Engineer: The target is the ImmA/IrrE family metallo-endopeptidase from Agathobaculum desmolans.

Target sequence: MQKISKKPLPSAIEQIRLDLKSGSADYASAVERLLAECSVPAVPGVTPVVAIAERLGFGVYSANFKNADAVCTMCDAFSPVKPFNQRRVIVVNANEQAIGKQLAIAHELGHFMLHCSDTHEFYERLPKELHSGRRSQQEDEANRFATELLMPKRAVRVALEDLQFSLMSVKACFLSKTFLVSEKMALKRLEEIENL

Starting nanobody binder, numbered sequentially: QVQLVESGGGLVQAGGSLRLSCAASGFTFEGKIVGWYRQAPGKEREFVAAINLTSGISYYADSVKGRFTISRDNAKNTVYLQMNSLKPEDTAVYYCAVMDEDSYSDDDDDTYWGQGTQVTVSS

Predicted structure:
């Protein structure tokens, strides 16, 4: 079987990854640059995480994992991974709800942008529940990237233009539905953006 | 030898259904994955669905999830691909393949392919 080669990443995307790893770009600005490279407009809506993953060379698949075992897996491997024949693979548990699938994929894209390199393979298995003793800095960084990706600052500000005098709970509910994220995550994001 | 014979292809109208069969012999189920792949004219062969014959875990490409179902019948030593809600873009030659479940595939000798069966979906 002939090896399947992925299209090389655009140099602009590689520069975003370098800037993130060096600390010379914050996550919000890096996400804005990534979305621009993927032709995703700065408007309210569900971030097209599958399309973005595909633009980055990922195959995105689903499987009927046991929910207790994993929400999602990701790899960035040197050789094509069976059965997919792709070096970059995200597999999402078919039983996850849409909100959970969005977060899982965004989280794995965070790992790709922050923690993967051409010199090492990367493998992750994202469990359904994290215990406090298993949280790591890399997981925190991936989650922060995912928050920025799913609720980009400019898109959130546009979504809230007609709600500026509404209660925080109303704003959070609206963001949750608009961006397809949990109300808890939307509230936390709203608090972050309004304190800037 | 491993032998894989696909059947069930044909011409169908958009919105219709087909069931592909892959009759397999010459391997043990433990440690094996059976997959379906497709290749449209002028395009690369792409993954469609797979089933791990030990665990029963099935995998699907995003473009076919909810429409296609992979299954097996141990009594007939056959793997099926039920294809519902077919679209013209599903038109391709469909191949069955068997492989070890180990994650590394840099050796073509690990994967055995059938000859393929044509599926054509008219608009």
């Amino acid at each position: 079987m002939q090896k399947i080669s992925k299209k090389p990443l655009p140099s602009a995307i590689e520069q975003i990854r370098l800037d993130l790893k060096s600390g010379s770009a914050d996550y919000a600005s890096a996400v804005e640059r990534l979305l621009a490279e993927c032709s995703v407009p700065a408007v309210p809506g569900v971030t097209p995480v599958v399309a973005i993953a595909e633009r980055l060379g990922f195959g995105v698949y689903s499987a009927n994992f046991k929910n207790a075992d994993a929400v999602c897996t990701m790899c960035d491997a040197f050789s094509p991974v069976k059965p997919f024949n792709q070096r970059r693979v995200i597999v999402v548990n078919a039983n996850e709800q849409a909100i959970g699938k969005q977060l899982a994929i965004a989280h794995e894209l965070g790992h790709f942008m922050l923690h993967c390199s051409d010199t090492h393979e990367f493998y992750e298995r994202l469990p359904k529940e994290l215990h406090s003793g298993r949280r790591s800095q890399q997981e925190d960084e991936a989650n922060r990237f995912a928050t920025e990706l799913l609720m980009p600052k400019r898109a959130v500000r546009v979504a809230l233009e007609d709600l500026q005098f509404s209660l925080m709970s109303v704003k959070a509910c609206f963001l949750s539905k608009t961006f397809l994220v949990s109300e808890k995550m939307a509230l936390k994001r709203l608090e972050e953006i309004e304190n800037l | 030898q491993v032998q894989l014979v696909e059947s069930g292809g044909g011409l169908v109208q958009a919105g219709g259904s087909l069931r592909l069969s892959c009759a397999a012999s010459g391997f043990t189920f433990e440690g094996k994955i059976v997959g379906w792949y497709r290749q449209a004219p002028g395009k690369e062969r792409e993954f469609v669905a797979a089933i791990n014959l030990t665990s029963g875990i099935s995998y699907y490409a995003d473009s076919v999830k909810g429409r296609f179902t992979i299954s097996r019948d141990n009594a007939k030593n056959t793997v099926y691909l039920q294809m519902n809600s077919l679209k013209p873009e599903d038109t391709a030659v469909y191949y069955c393949a068997v492989m070890d479940e180990d994650s590394y595939s840099d050796d073509d000798d690990d994967t055995y392919w059938g000859q393929g069966t044509q599926v054509t979906v008219s608009s």

Analyst: All structures and binding effects here are computed, and none has been tested by experiment.

Engineer: Is the binder's I33→V/S58→R variant going to bind the target worse?

Analyst: No, it is predicted to bind about equally, so the start remains the baseline. The shorter valine in CDR1 only grazes target P83, where isoleucine rests against it. Position 58 in CDR2 hydrogen-bonds to target N64 through its backbone, which arginine can do too.

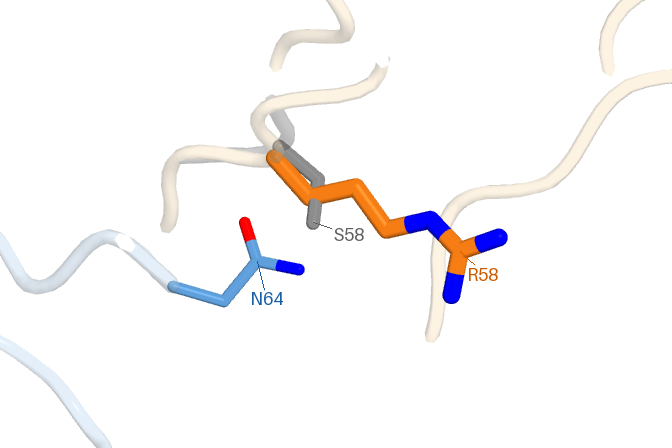
S58→R beside target N64, with the old side chain gray, the new one orange and target residues blue. Each close-up shows one of several predicted models, with close polar atoms joined by dashes; a bond that most other predictions lack is treated as absent in the text.

Engineer: Would you expect I57→S/S58→Y/D100→W to loosen the hold?

Analyst: Yes, the predicted hold loosens sharply. In the baseline, binder I57 and D100 lightly touch the target at A63 to F65 and at K82, respectively. The variant has no reliable pose, so its contacts cannot single out a cause.

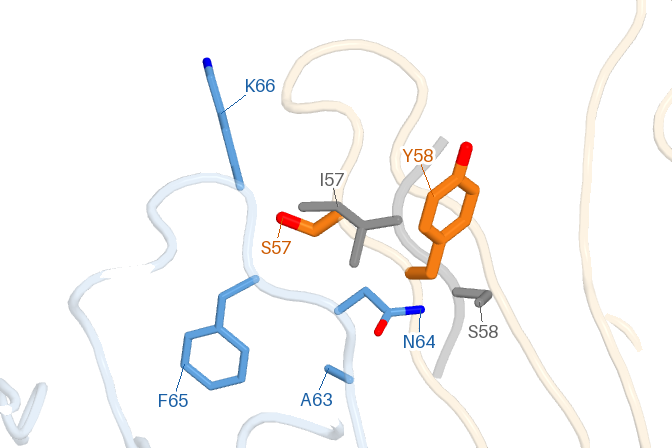
S58→Y/I57→S with target A63, N64, F65 and K66.

Engineer: Does S58→G/S105→M make it bind better?

Analyst: No, predicted binding stays about the same, and the baseline stands. Even glycine keeps the backbone pairing with target N64. Methionine drops serine's hydrogen bond to target P80, while binder K65 gains contact with target S62, perhaps compensating.

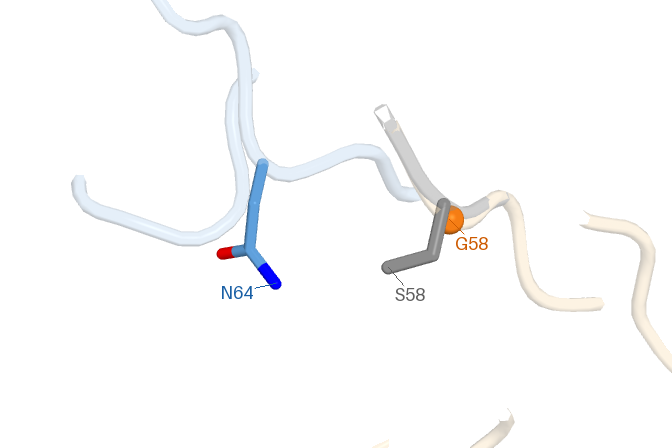
S58→G beside target N64.

Engineer: What's the likely effect of S58→T/M99→W/Y104→D?

Analyst: Likely a large loss. Threonine adds a hydrogen bond to target N64, but the pose shifts, binder I33 leaves target P83, and position 104 loses its faint contacts. Tryptophan still lies against target K82 and P83, though its rigid bulk may fit less well than flexible methionine.

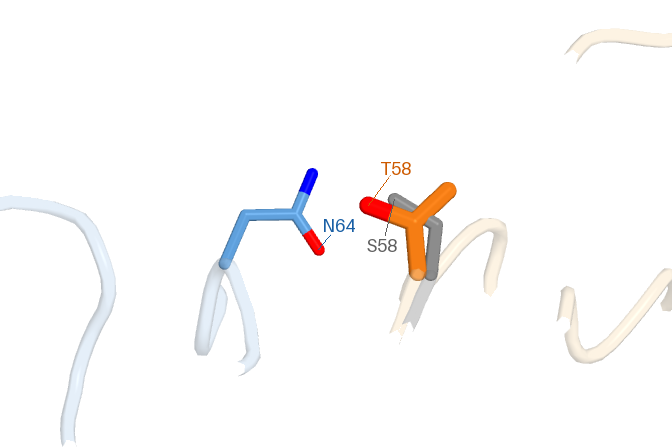
S58→T beside target N64.

Engineer: Would S55→D/Y104→T/S105→A strengthen the grip?

Analyst: Yes, it strengthens predicted binding and becomes the baseline. In CDR3, T104 replaces a glancing contact with a backbone hydrogen bond to target K82. Binder A105 now bonds to target P80 through its own backbone and nestles against target P80 and K82, while binder D55 just reaches target K66. Smaller side chains may let CDR3 settle closer.

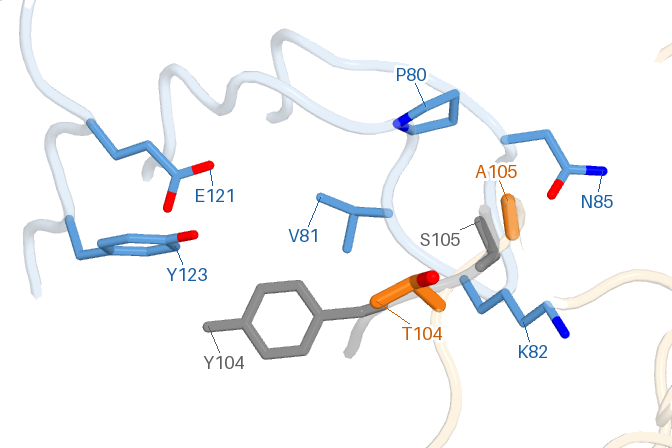
S105→A/Y104→T with nearby target residues, including P80, K82 and Y123.

Engineer: Is D55→N/Y59→A going to bind worse?

Analyst: Yes, it is predicted to. Binder Y59 covers target A63, F84 and V91, whereas alanine reaches only F84. Position 55 still brushes target K66. Some hydrogen bonds to target N64 and K82 go, although binder D62 gains a salt bridge with target K101. Removing the ring from a hydrophobic patch is a plausible cause.

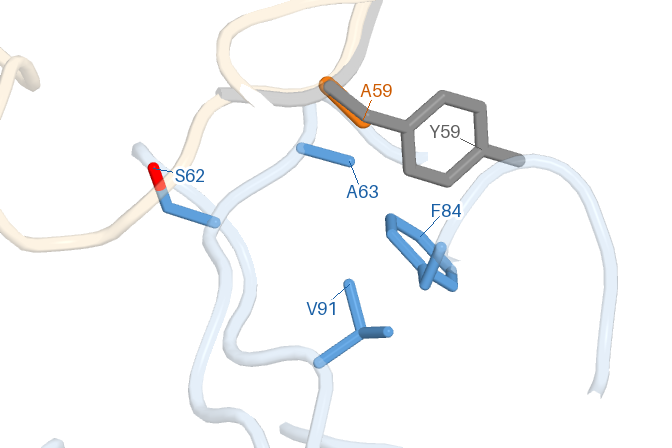
Y59→A with target S62, A63, F84 and V91.

Engineer: Would you expect M99→R/T104→Y/D106→Y to loosen the hold?

Analyst: Yes, the modelled hold is far weaker, with no dependable pose. The original residues supply packing against target K82 and P83 and hydrogen bonds to target K82 and S79. Arginine near that lysine could be repelled, but this is only an inference.

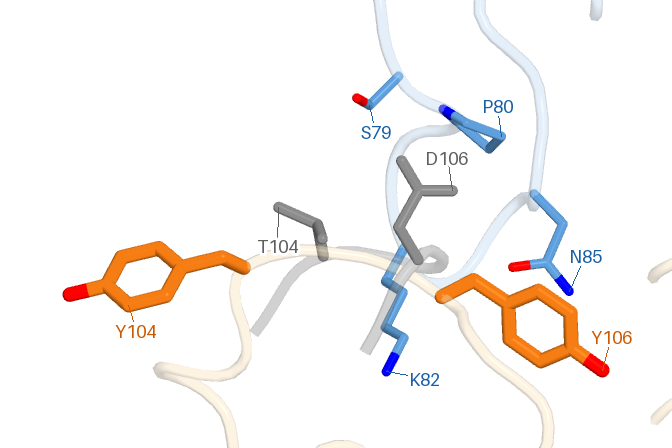
T104→Y/D106→Y laid onto the baseline pose, with target S79, P80, K82 and N85.

Engineer: Does S103→G/D109→E improve binding?

Analyst: No, computed binding hardly moves, so neither mutation is kept. Glycine gives up serine's hydrogen bond to target K82, suggesting that bond is dispensable. Neither acidic residue at binder position 109 makes lasting contact.

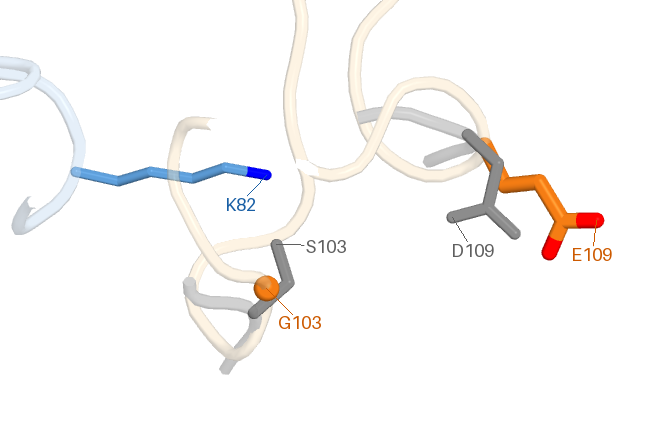
S103→G/D109→E with target K82.

Engineer: What's the likely effect of S58→G/Y59→N/T111→K?

Analyst: Likely a large loss, and the variant cannot be placed with confidence. Asparagine removes the ring covering target A63, F84 and V91, and lysine puts a positive charge where threonine bonds to target K82. Either could hurt, while glycine at 58 is tolerated in an earlier trial.

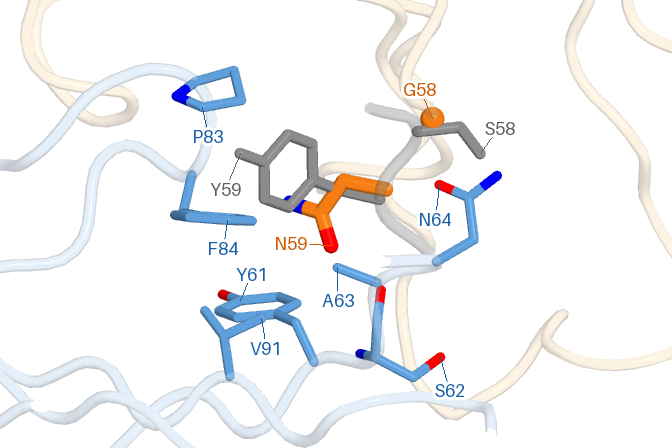
Y59→N/S58→G laid onto the baseline pose, with target residues including A63, N64 and F84.

Engineer: Would F29→S/S58→I/S103→G strengthen the grip?

Analyst: Yes, the predicted grip is stronger, making this the baseline. Isoleucine keeps the backbone bonds to target N64, side-chain bonds to target N64 and K82 disappear, and position 29 stays off the interface. In the framework, A61 meets target Y61, and D62 contacts target V60 and forms a salt bridge with target K101. Binder K65 also no longer sits near that positive lysine. Better charge pairing may explain the gain, though no single mutation can be credited.

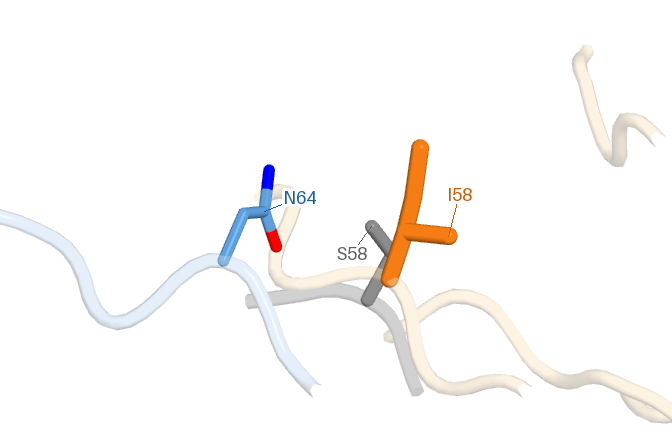
S58→I beside target N64.

Engineer: Is Y59→P/G103→F going to bind worse?

Analyst: Yes, far worse by prediction, with no trustworthy pose. Proline removes the tyrosine lying on target A63 and F84 and may distort the neighboring backbone pairing. Phenylalanine also adds bulk where glycine skims target K82.

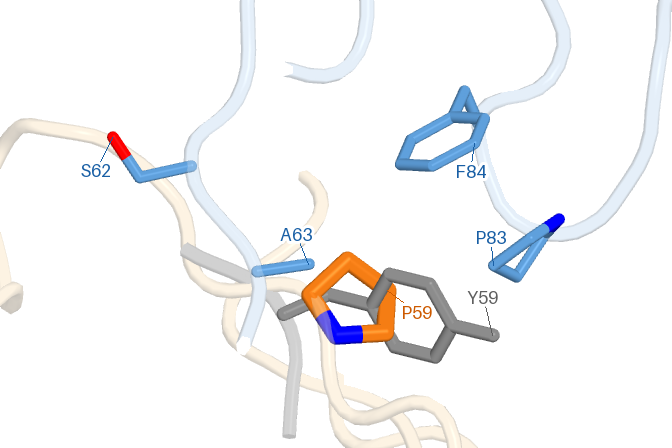
Y59→P with target S62, A63, P83 and F84.

Engineer: Would you expect A50→G/D102→Q to loosen the hold?

Analyst: No, it tightens the predicted hold, and both mutations join the baseline. Glycine gives up alanine's contact with target P83, while position 102 goes from brushing target K82 to bonding with it through the binder's backbone. The benefit may therefore lie in how the loop sits, but the two mutations are not separated.

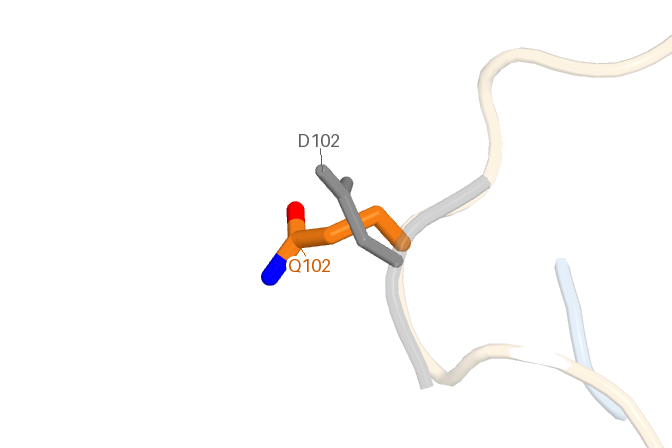
D102→Q, with no target residue near enough to draw.

Engineer: Does D55→H/Y59→H make it bind better?

Analyst: No, predicted binding falls steeply. Binder H55 gains a backbone bond to target K66, and H59 still meets target A63 and F84. The damage may lie elsewhere: binder I33 leaves target P83, binder D62 loses its salt bridge, and binder K65 loses a bond to target A94 and again sits near target K101.

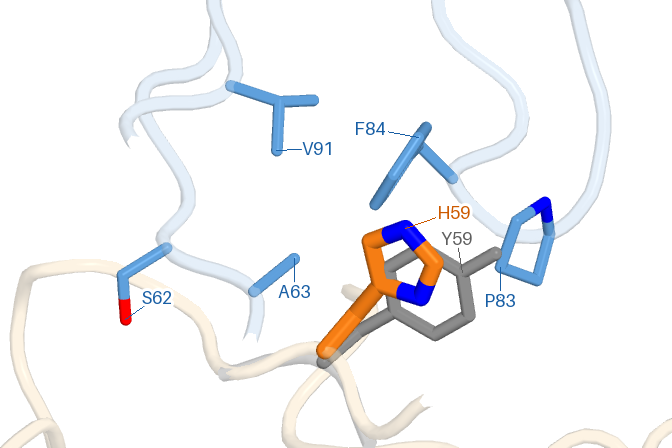
Y59→H with target S62, A63, P83, F84 and V91.

Engineer: What's the likely effect of G50→A/I58→T/G103→S?

Analyst: Likely a loss. Alanine regains target P83, and threonine and serine add hydrogen bonds to target N64 and K82. However, binder D62 slips off target V60, and binder K65 and Q102 lose their bonds to target A94 and K82. The local gains apparently fail to cover those losses.

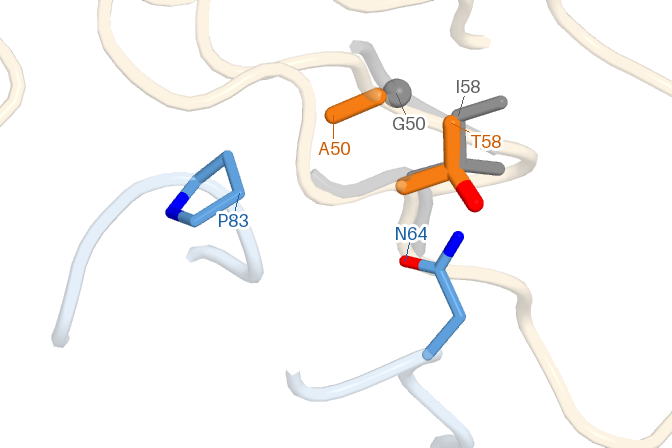
I58→T/G50→A with target N64 and P83.

Engineer: Would G103→S/A105→L/D106→N strengthen the grip?

Analyst: No, it weakens the modelled grip. All three positions lose their light contacts with target K82 or S79, and binder Q102 loses its backbone bond to that lysine. CDR3 seems to sit less snugly.

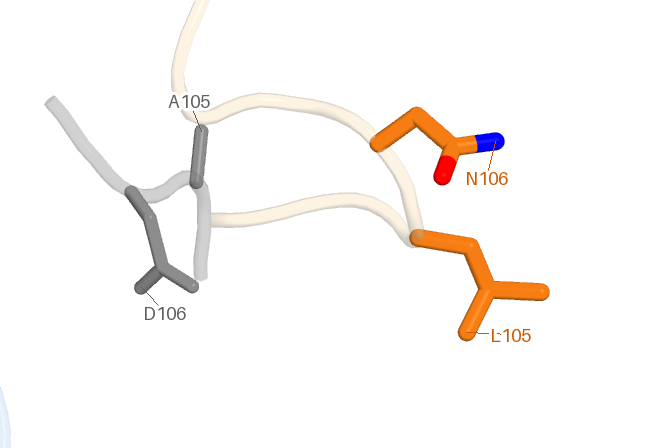
A105→L/D106→N, with the old binder laid onto the new pose and no target residue near enough to draw.

Engineer: Is I58→T/G103→S/D106→F going to bind worse?

Analyst: Yes, weaker binding is expected. Where aspartate grazes target S79, phenylalanine lies against target P80, K82, P83 and N85, and the other two mutations add hydrogen bonds. Yet binder D62 loses its salt bridge, binder K65 and Q102 lose their bonds, and K65 nears target K101. These changes may outweigh the added packing.

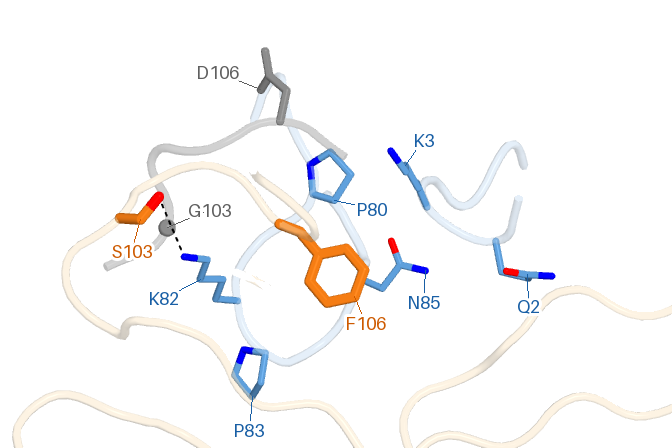
D106→F/G103→S, with the old binder laid onto the new pose, near target residues including P80, K82, P83 and N85.

Engineer: Would you expect I57→L/Y59→S/D100→Q to loosen the hold?

Analyst: Yes, the predicted loss is large, and no convincing pose emerges. In the baseline, binder I57 rests on target K66 and binder D100 skims target K82. Small, polar serine probably cannot replace tyrosine against target A63 and F84, though all three mutations may contribute.

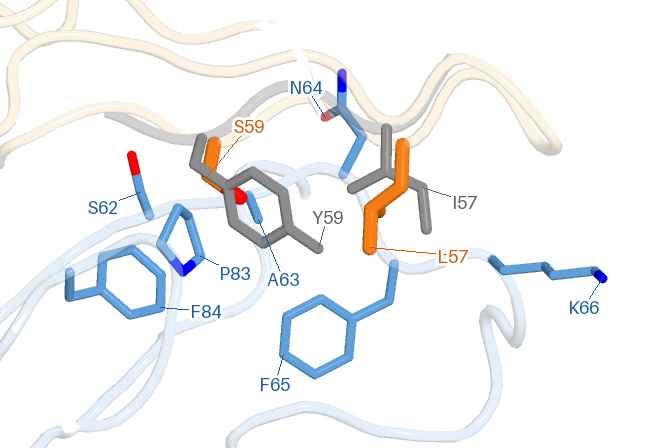
Y59→S/I57→L with target residues including A63, K66 and F84.

Engineer: Does D55→L/I57→F/I58→L improve binding?

Analyst: No, computed binding is far worse, and the pose is uncertain. The mutations remove a negative charge near target K66, enlarge the residue resting on it, and alter the one paired with target N64. The contacts do not reveal which matters.

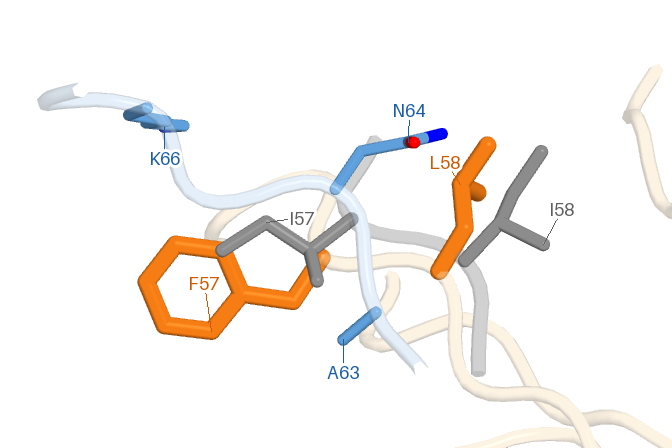
I58→L/I57→F with target A63, N64 and K66.

Engineer: Which design is best overall?

Analyst: The one carrying F29→S/A50→G/S55→D/S58→I/D102→Q/S103→G/Y104→T/S105→A. It is predicted to bind far better than the start, with a confidently modelled interface.

Its sequence: QVQLVESGGGLVQAGGSLRLSCAASGFTSEGKIVGWYRQAPGKEREFVAGINLTDGIIYYADSVKGRFTISRDNAKNTVYLQMNSLKPEDTAVYYCAVMDEQGTADDDDDTYWGQGTQVTVSS

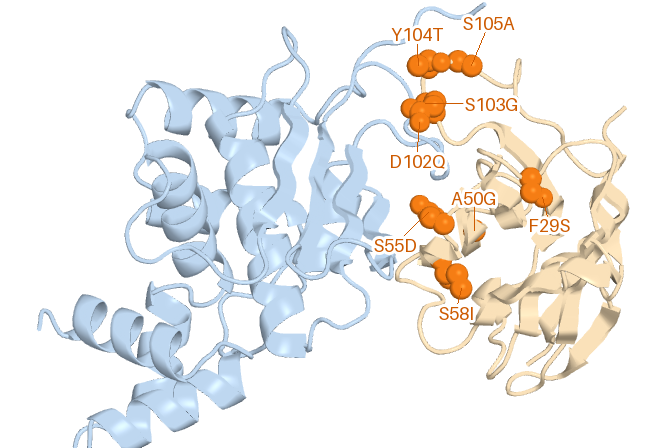
The whole final complex, with the target pale blue, the binder pale orange and side chains that differ from the start as orange spheres.

Engineer: What does this target want from a binder?

Analyst: The predictions favor backbone pairing beside a hydrophobic patch. Binder I58, Y60 and D62 pair with target N64, S62 and V60. The aromatic binder residues F47 and Y59 together cover target Y61, A63, P83 and F84. Nonpolar binder I33 and M99 lie against target P83, whose backbone bonds to binder Y37.

They also favor partners for the target's lysines: acidic binder D62 for K101, acidic binder D110 and the Q102 backbone for K82, and nonpolar binder I57 for K66. Small residues at binder positions 103 to 105 appear to suit CDR3.

They argue against replacing binder Y59, I57, M99 or D106, since every such variant fares worse, although each carries other mutations too. They also disfavor adding local hydrogen bonds or packing at the expense of the contacts made by binder D62, K65 and Q102.